Student: The target is a STAS domain-containing protein from Actinomycetes.

Target sequence: MGLAGARGVVRLVNTSGRGVLCLAGDVTEQVVAEFHTDHGREPHPVDAVDAGSVTAPSPAALDLVLDHLDAAARQGRVITVRRSPAVVRLLATARRT

Starting nanobody: QVQLVESGGALVQPGGSLRLSCAASGFILIISSTRWYRQAPGKEREWVAGILSGFDFTKYEDSVKGRFTISRDDARNTVYLQMNSLKPEDTAVYYCAKLVLDVEGTHAKYWGQGTQVTVSS

Structure prediction before any mutation:
């Protein structure tokens, strides 16, 4: 079955100090679980979240992003979140009046 | 403006149950994660449980799995923490927080004032 999105990945990329949380592709619940197995469940200090290459975010992927934003906020930091069109659509569809 | 109010904390015996509430007001409904934290005397605040609004997604800290259940009532804009089989170790001030992320990438965090849970014989 040739699907549009590639199997996803979550990586912690070091860029001279605090890292960048990078998400790409089809970021399923299983992909997030694998990240936790490799890095633990504790959020890492990051300067940014780059989800610009995500083709399919799961609720677990969004929760992972929010965990890292929370960790930054506890340290008094505001970090950037790069979003893909798929991520923007998910955020828009969850909105209610 | 945005406000969170916790309620339901009480003194209970070991083995007892409590249901905490986190009522939100002033919110525009967007993607948010509601999380419960607790802080015991002399300790750092620790994460307990979370629920992601708009999805059937919950998570729990290992020591509370099977005993605590987080749930939501969207009509009342309220998140609950049902705490069963309470132990003296669960004694703490319990806080709820909401983390929000909008379509423009703007994010914010809001805290409640806390509610005291005491588990003792």
């Amino acid at each position: 079955m040739g699907l549009a999105g590639a199997r996803g990945v979550v990586r912690l990329v070091n860029t001279s100090g605090r890292g960048v949380l990078c998400l790409a592709g089809d970021v399923t619940e299983q992909v997030v679980a694998e990240f936790h197995t490799d890095h633990g469940r504790e959020p890492h200090p990051v300067d940014a979240v780059d989800a610009g290459s995500v083709t399919a975010p799961s609720p677990a992927a969004l929760d992972l992003v929010l965990d890292h934003l929370d960790a930054a906020a506890r340290q008094g930091r505001v970090i950037t979140v790069r979003r893909s069109p798929a991520v923007v659509r998910l955020l828009a569809t969850a909105r209610r009046t | 403006q945005v406000q969170l109010v916790e309620s339901g904390g009480a003194l209970v015996q070991p083995g007892g149950s409590l249901r905490l509430s986190c009522a939100a007001s002033g919110f525009i409904l967007i993607i948010s994660s509601t999380r419960w934290y607790r802080q015991a005397p002399g300790k750092e605040r620790e994460w307990v449980a979370g629920i992601l609004s708009g999805f059937d997604f919950t998570k729990y800290e290992d020591s509370v799995k099977g005993r605590f259940t987080i749930s939501r009532d969207d009509a009342r804009n309220t998140v609950y923490l049902q705490m069963n089989s309470l132990k003296p170790e669960d004694t703490a001030v319990y806080y709820c927080a909401k983390l929000v992320l909008d379509v423009e990438g703007t994010h914010a965090k809001y805290w409640g004032q806390g509610t005291q849970v005491t588990v003792s014989s």

All structures and outcomes here are computed predictions, with no binding measured.

The first candidate is Phe55→Tyr, numbering sequentially along each chain. In the binder's CDR2, Phe55 rests against target Pro59, Leu62 and Leu90. What does a hydroxyl do?

Tutor: Predicted binding is about the same, so the starting design remains the baseline. Tyr55 keeps only target Pro59, which suggests the other two contacts are dispensable for this ring.

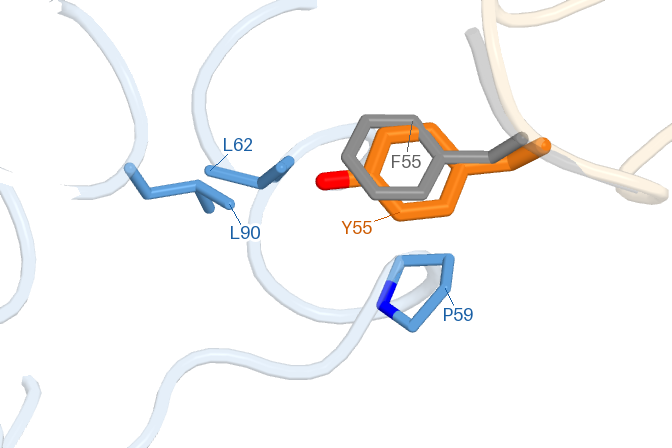
Phe55→Tyr, with the old side chain gray, the new one orange, and target Pro59, Leu62 and Leu90 blue. The close-ups each come from a single predicted structure, whose polar contacts are dashed; the discussion ignores those that don't recur across predictions.

Student: What about Phe57→Tyr + Val103→Ile? Phe57 in CDR2 covers target Pro59, Ala60 and Asp63. Val103 in CDR3 touches target Leu91 and Ala92, and its backbone hydrogen-bonds to Arg83.

Tutor: This is a comparable predicted binder, and the baseline stays. Both new residues keep all those contacts, so each site seems to have room for a small addition.

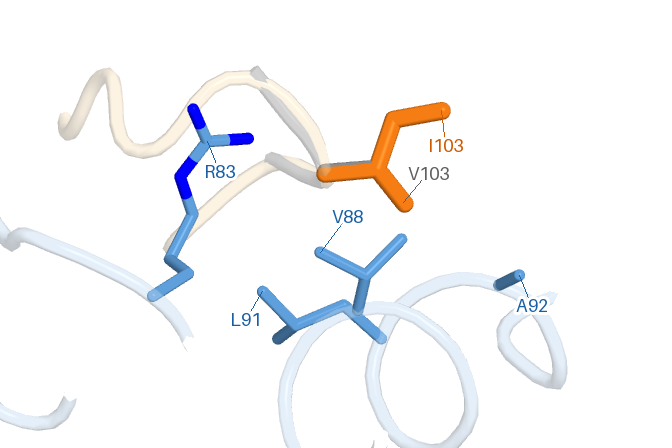
Val103→Ile beside target Arg83, Val88, Leu91 and Ala92.

Student: Next is Leu29→Asp + Arg35→Val + Leu99→Lys. In CDR1, Leu29 lies against target Arg96, their backbones hydrogen-bonded, and Arg35 forms salt bridges with target Asp63 and Asp67. Leu99 in CDR3 touches target Leu66 and Asp70.

Tutor: Together they give a poorer predicted binder, which is dropped. Asp29 pairs with target Arg95, and Lys99 pairs with target Asp67 while touching Asp70, but Val35 has no stable partner. The new salt bridges may not repay the loss of Arg35's, though the three effects cannot be separated.

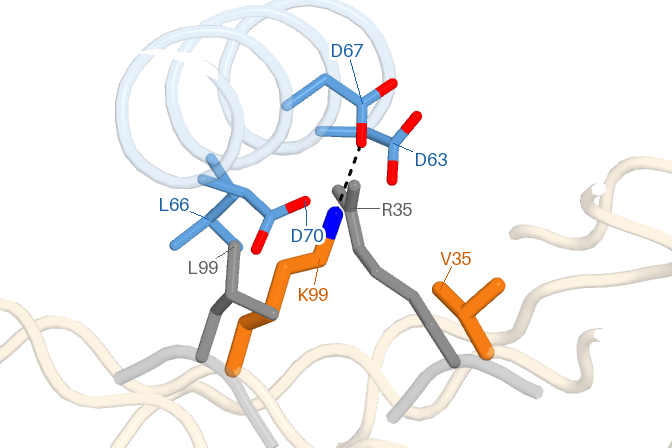
Leu99→Lys + Arg35→Val with target Asp63, Leu66, Asp67 and Asp70.

Student: And Phe55→Leu + Lys59→Tyr? Phe55 has its hydrophobic patch around target Pro59, while Lys59, also in CDR2, bridges to target Asp63 and Asp67 near the like-charged Arg41.

Tutor: That is a far poorer predicted binder, so neither is kept. Its placement is too uncertain to read contacts from. Removing a positive charge from the target's acidic pair is one plausible cause, and losing the ring at binder position 55 is another.

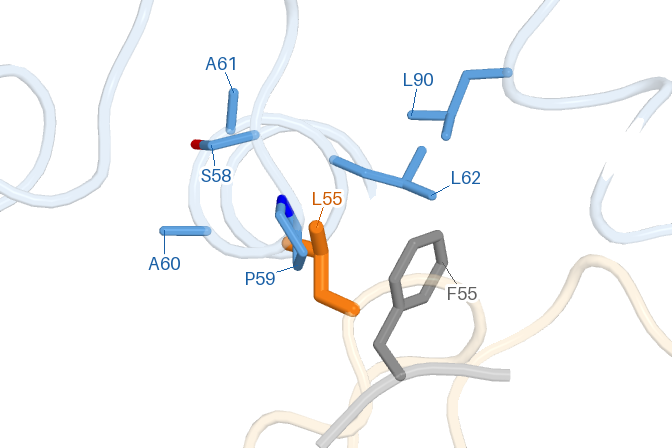
Phe55→Leu, laid onto the baseline's pose, near target Pro59, Leu62 and Leu90.

Student: How does Ser33→Arg + Arg35→Lys + Leu52→Tyr fare? Ser33 in CDR1 grazes target Asp63 and Leu66, Arg35 holds the acidic pair, and Leu52 in CDR2 touches target Pro59.

Tutor: The baseline holds, as this is a much poorer predicted binder with no reliable docking arrangement. Extra positive charge is apparently not enough. The two larger side chains might crowd the interface, or lysine might fail to reproduce arginine's reach.

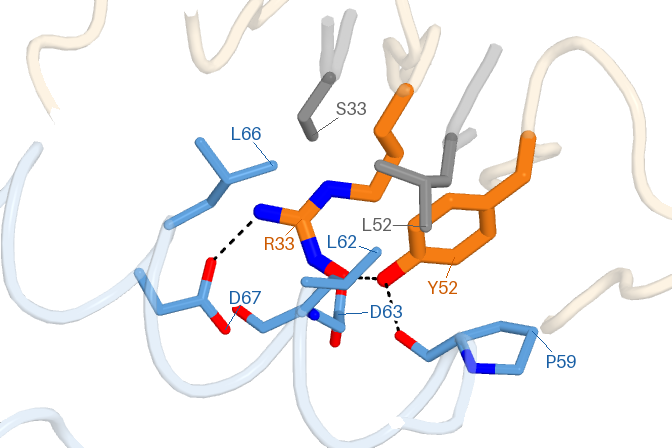
Leu52→Tyr + Ser33→Arg with target Pro59, Leu62, Asp63, Leu66 and Asp67.

Student: Take Leu52→Gln + Phe55→Tyr. Both original residues touch target Pro59, and Phe55 also reaches target Leu62 and Leu90.

Tutor: It is a poorer predicted binder and is set aside. Each new residue contacts only target Pro59. Since Tyr55 alone is neutral, suspicion falls on Gln52, whose polar amide probably suits the proline ring less than leucine does.

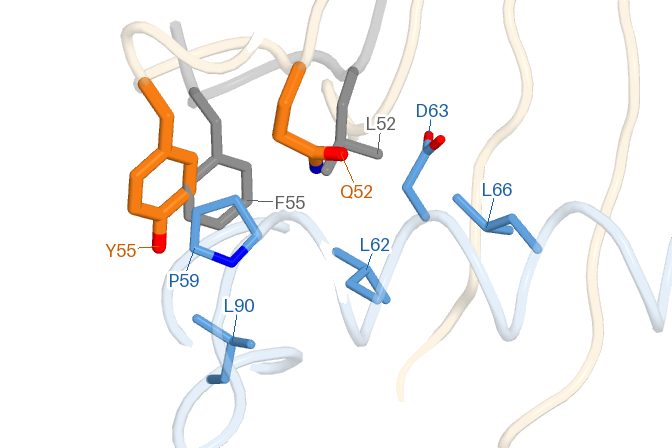
Leu52→Gln + Phe55→Tyr around target Pro59, Leu62 and Leu90.

Student: Then comes Leu29→Phe + Ile30→Leu + Phe55→Tyr. Leu29 contacts target Arg96, its CDR1 neighbor Ile30 touches target Arg95, and Phe55 sits on the same patch as before.

Tutor: This makes a better predicted binder, and all three enter the baseline. Phe29 only brushes target Arg95, Leu30 meets target Ala94 and Arg95, and Tyr55 touches target Pro59 and Leu62. Binder Val103 loses target Ala92. These contacts do not clearly explain the gain, and no single substitution can take the credit.

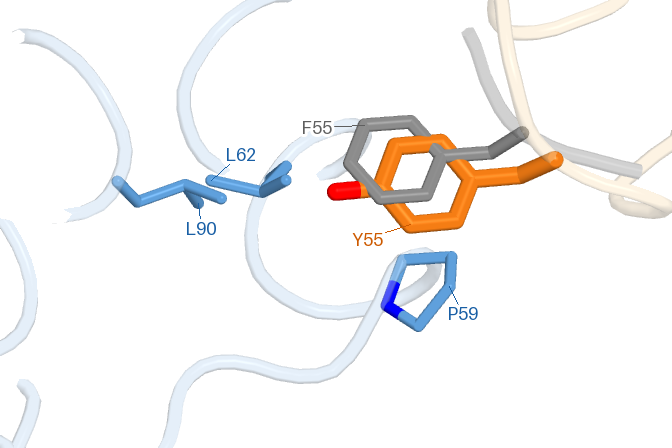
Phe55→Tyr with target Pro59, Leu62 and Leu90.

Student: From there, what about Phe29→Asp + His107→Asn? Phe29 skims target Arg95, and His107 in CDR3 now lies on target Leu69 and Asp70.

Tutor: The result is a poorer predicted binder, so the baseline stands. Asp29 hardly reaches target Ala94, and Asn107 keeps only target Leu69. Binder residues 103 to 105 lose their backbone hydrogen bonds to target Arg83 and Val81, although binder Tyr37 and Asp102 gain bonds. The smaller residue at 107 may support CDR3 less well, but Asp29 could also contribute.

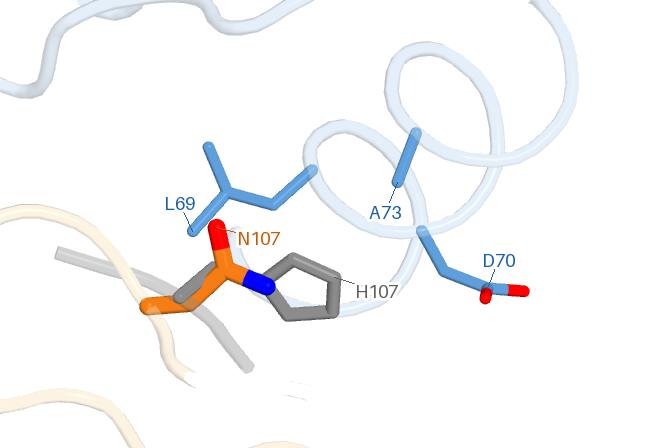
His107→Asn beside target Leu69, Asp70 and Ala73.

Student: Consider Phe57→Met + Leu99→Asn + Asp102→Gly. Phe57 covers target Pro59, Ala60 and Asp63, Leu99 meets target Leu66 and Asp70, and Asp102 in CDR3 grazes target Leu91.

Tutor: A far poorer predicted binder results, and nothing carries forward. Met57 keeps the same partners, Asn99 hydrogen-bonds to target Asp70 but leaves Leu66, and the Gly102 backbone bonds to target Arg83. Binder Arg35 also trades target Asp63 for Asp70. Lost hydrophobic contact, a looser loop and that shifted salt bridge are all possible causes.

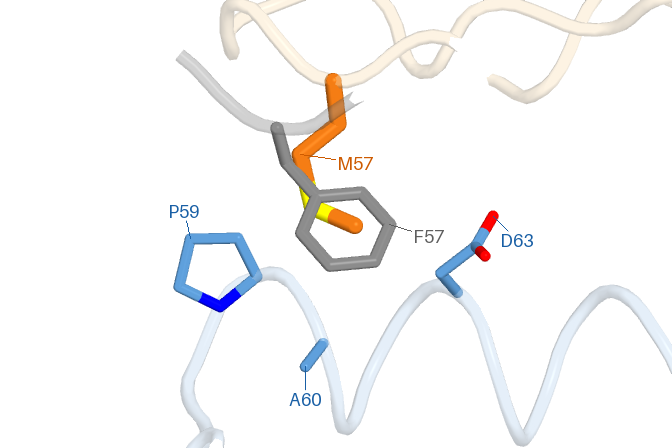
Phe57→Met with target Pro59, Ala60 and Asp63.

Student: What does His107→Tyr do alone, where histidine touches target Leu69 and Asp70?

Tutor: It yields a better predicted binder and joins the baseline. Tyr107 spans target Leu66, Leu69, Asp70 and Ala73, and hydrogen-bonds to Asp70. The larger ring probably helps by covering successive turns of that helix.

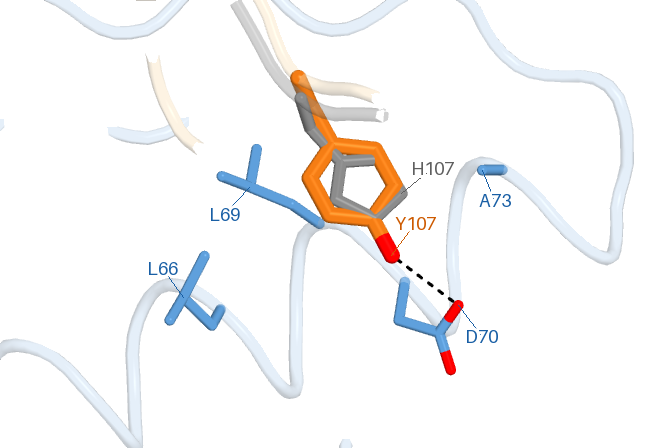
His107→Tyr with target Leu66, Leu69, Asp70 and Ala73.

Student: And Arg35→Met alone? The arginine bridges to target Asp63 and Asp67.

Tutor: Methionine makes a far poorer predicted binder, so arginine stays. Met35 touches target Asp70 and binder Ile31 gains target Leu62, but both salt bridges vanish. A long neutral chain apparently cannot replace a charged group that engages two carboxylates.

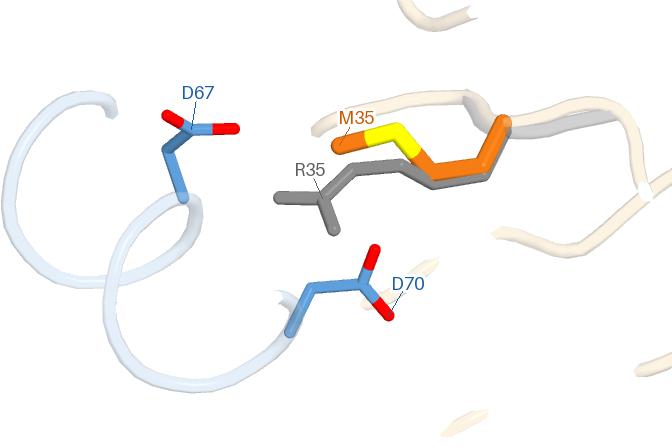
Arg35→Met near target Asp67 and Asp70, with the old binder laid onto the new pose.

Student: How about Gly105→Ile? This CDR3 glycine makes only faint contact with target Val81 and Arg83.

Tutor: That candidate is a poorer predicted binder and is not kept. The backbones of Ile105 and Asp102 bond to target Arg83, while binder Glu104 loses its bond there, and binder Ile31 shifts from target Leu91 to Ala94. Glycine may permit a loop shape that a branched residue disturbs.

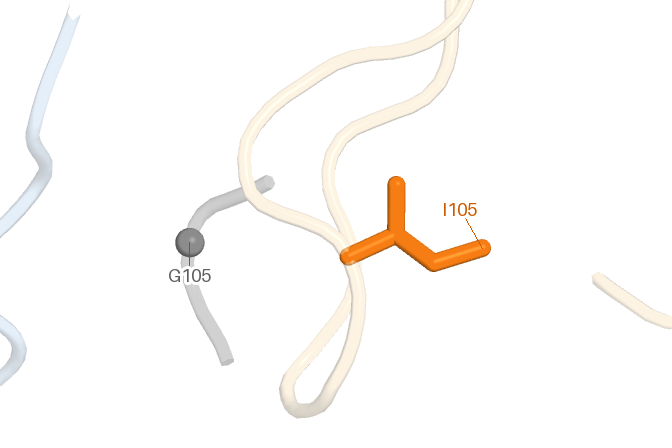
Gly105→Ile, with the old binder laid onto the new pose and no target residue close enough to draw.

Student: Next, Glu104→Asp + Tyr107→Glu. The Glu104 backbone bonds to target Arg83, and Tyr107 covers the target helix from Leu66 to Ala73.

Tutor: This pair is discarded as a much poorer predicted binder. Asp104 forms a salt bridge with target Arg95 and Glu107 one with target Arg83, but only Leu69 remains of the ring's partners. The new charge pairs probably cannot make up for the lost aromatic cover.

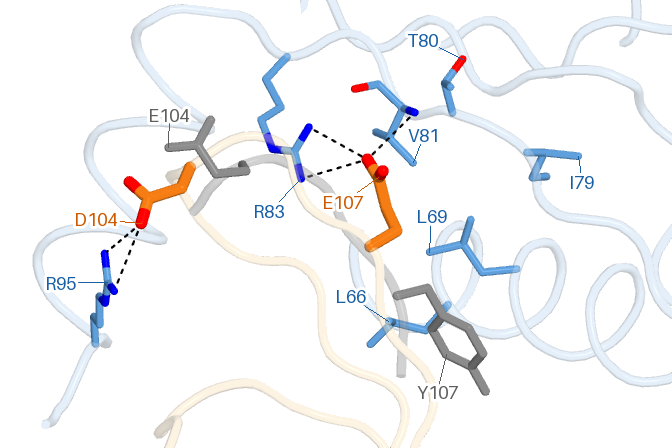
Glu104→Asp + Tyr107→Glu among target Leu66, Leu69, Val81, Arg83 and Arg95.

Student: What happens with Leu30→Gly + Ser53→Asp? Leu30 currently rests on target Ala94, and Ser53 in CDR2 has no lasting target contact.

Tutor: They produce a better predicted binder, which becomes the baseline. Gly30 just skims target Leu91, Ala94 and Arg95, and Asp53 has no regular partner, but binder Ile31 gains target Leu62 and Leu66. Glycine may let its neighbor settle against the helix, though a contribution from Asp53 cannot be excluded.

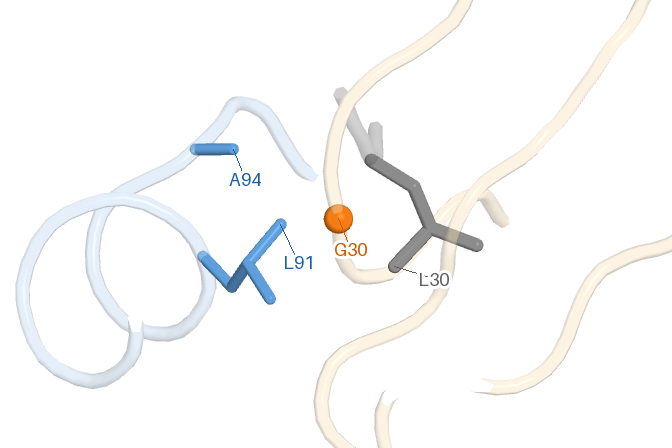
Leu30→Gly beside target Leu91 and Ala94.

Student: And Val100→Thr, at a CDR3 position that grazes target Leu66?

Tutor: Predicted binding is essentially unchanged, and valine stays. Thr100 makes the same marginal contact, so a similarly shaped polar residue seems to matter little here.

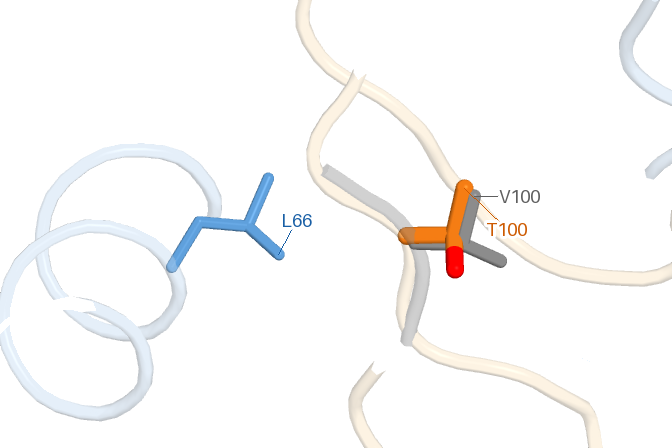
Val100→Thr near target Leu66.

Student: What about Arg35→His + Lys59→Tyr? Both original residues form salt bridges with target Asp63 and Asp67.

Tutor: Against the baseline, which stays, this is a far poorer predicted binder. His35 hydrogen-bonds to target Asp70, while Tyr59 touches target Arg41 and hydrogen-bonds to Asp67. Largely neutral donors seem a weak substitute for positive charges facing the acidic pair.

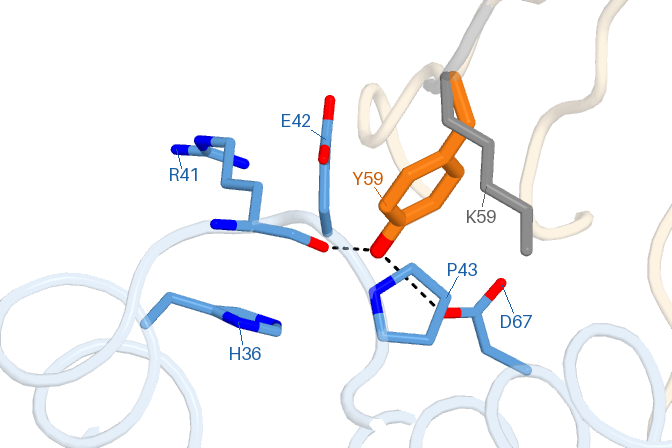
Lys59→Tyr near target His36, Arg41 and Asp67, with the old binder laid onto the new pose.

Student: How does Phe29→Tyr + Asp102→Ser + Tyr107→Phe compare? Phe29 brushes target Arg95, Asp102 brushes target Leu91, and Tyr107 lies along the target helix, hydrogen-bonded to Asp70.

Tutor: It is a similar predicted binder, leaving the baseline in place. Tyr29 lightly touches target Arg96, and Ser102 target Leu91. Phe107 keeps all four helix partners without the hydrogen bond, suggesting that the ring matters more than its hydroxyl.

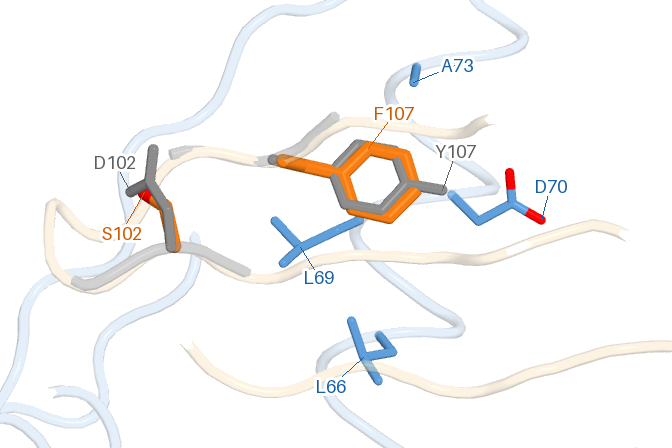
Tyr107→Phe + Asp102→Ser with target Leu66, Leu69, Asp70 and Ala73.

Student: Which design comes out best overall?

Tutor: The one carrying Leu29→Phe + Ile30→Gly + Ser53→Asp + Phe55→Tyr + His107→Tyr. It is a far better predicted binder than the start, with a confidently modelled interface.

Its sequence: QVQLVESGGALVQPGGSLRLSCAASGFIFGISSTRWYRQAPGKEREWVAGILDGYDFTKYEDSVKGRFTISRDDARNTVYLQMNSLKPEDTAVYYCAKLVLDVEGTYAKYWGQGTQVTVSS

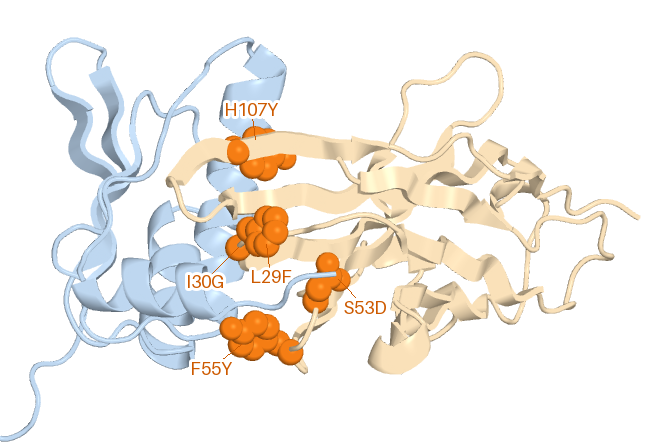
The whole final complex, with the target pale blue, the binder pale orange, and side chains that differ from the start as orange spheres.

Student: So what does this target want from a binder?

Tutor: The predictions favor positive charge facing target Asp63 and Asp67, supplied by binder Arg35 and Lys59, with the evidence clearest for arginine. They also favor a large aromatic ring at binder position 107, lying along the target helix from Leu66 to Ala73, where binder Leu99 and Lys109 also meet Asp70.

Around these, they favor hydrophobic cover: binder Leu52, Tyr55 and Phe57 around target Pro59, and binder Ile31 against target Leu62, Leu66 and Leu91, perhaps helped by glycine at 30. Phenylalanine or tyrosine serves at 55 and 57. Binder residues 103 to 105 hold target Arg83 and Val81 through their backbone, with glycine preferred over isoleucine at 105.

The predictions disfavor neutralizing binder Arg35, and combinations that put polar residues in place of binder Leu52 or Leu99 or remove the ring at 107, even when new hydrogen bonds or salt bridges appear in exchange.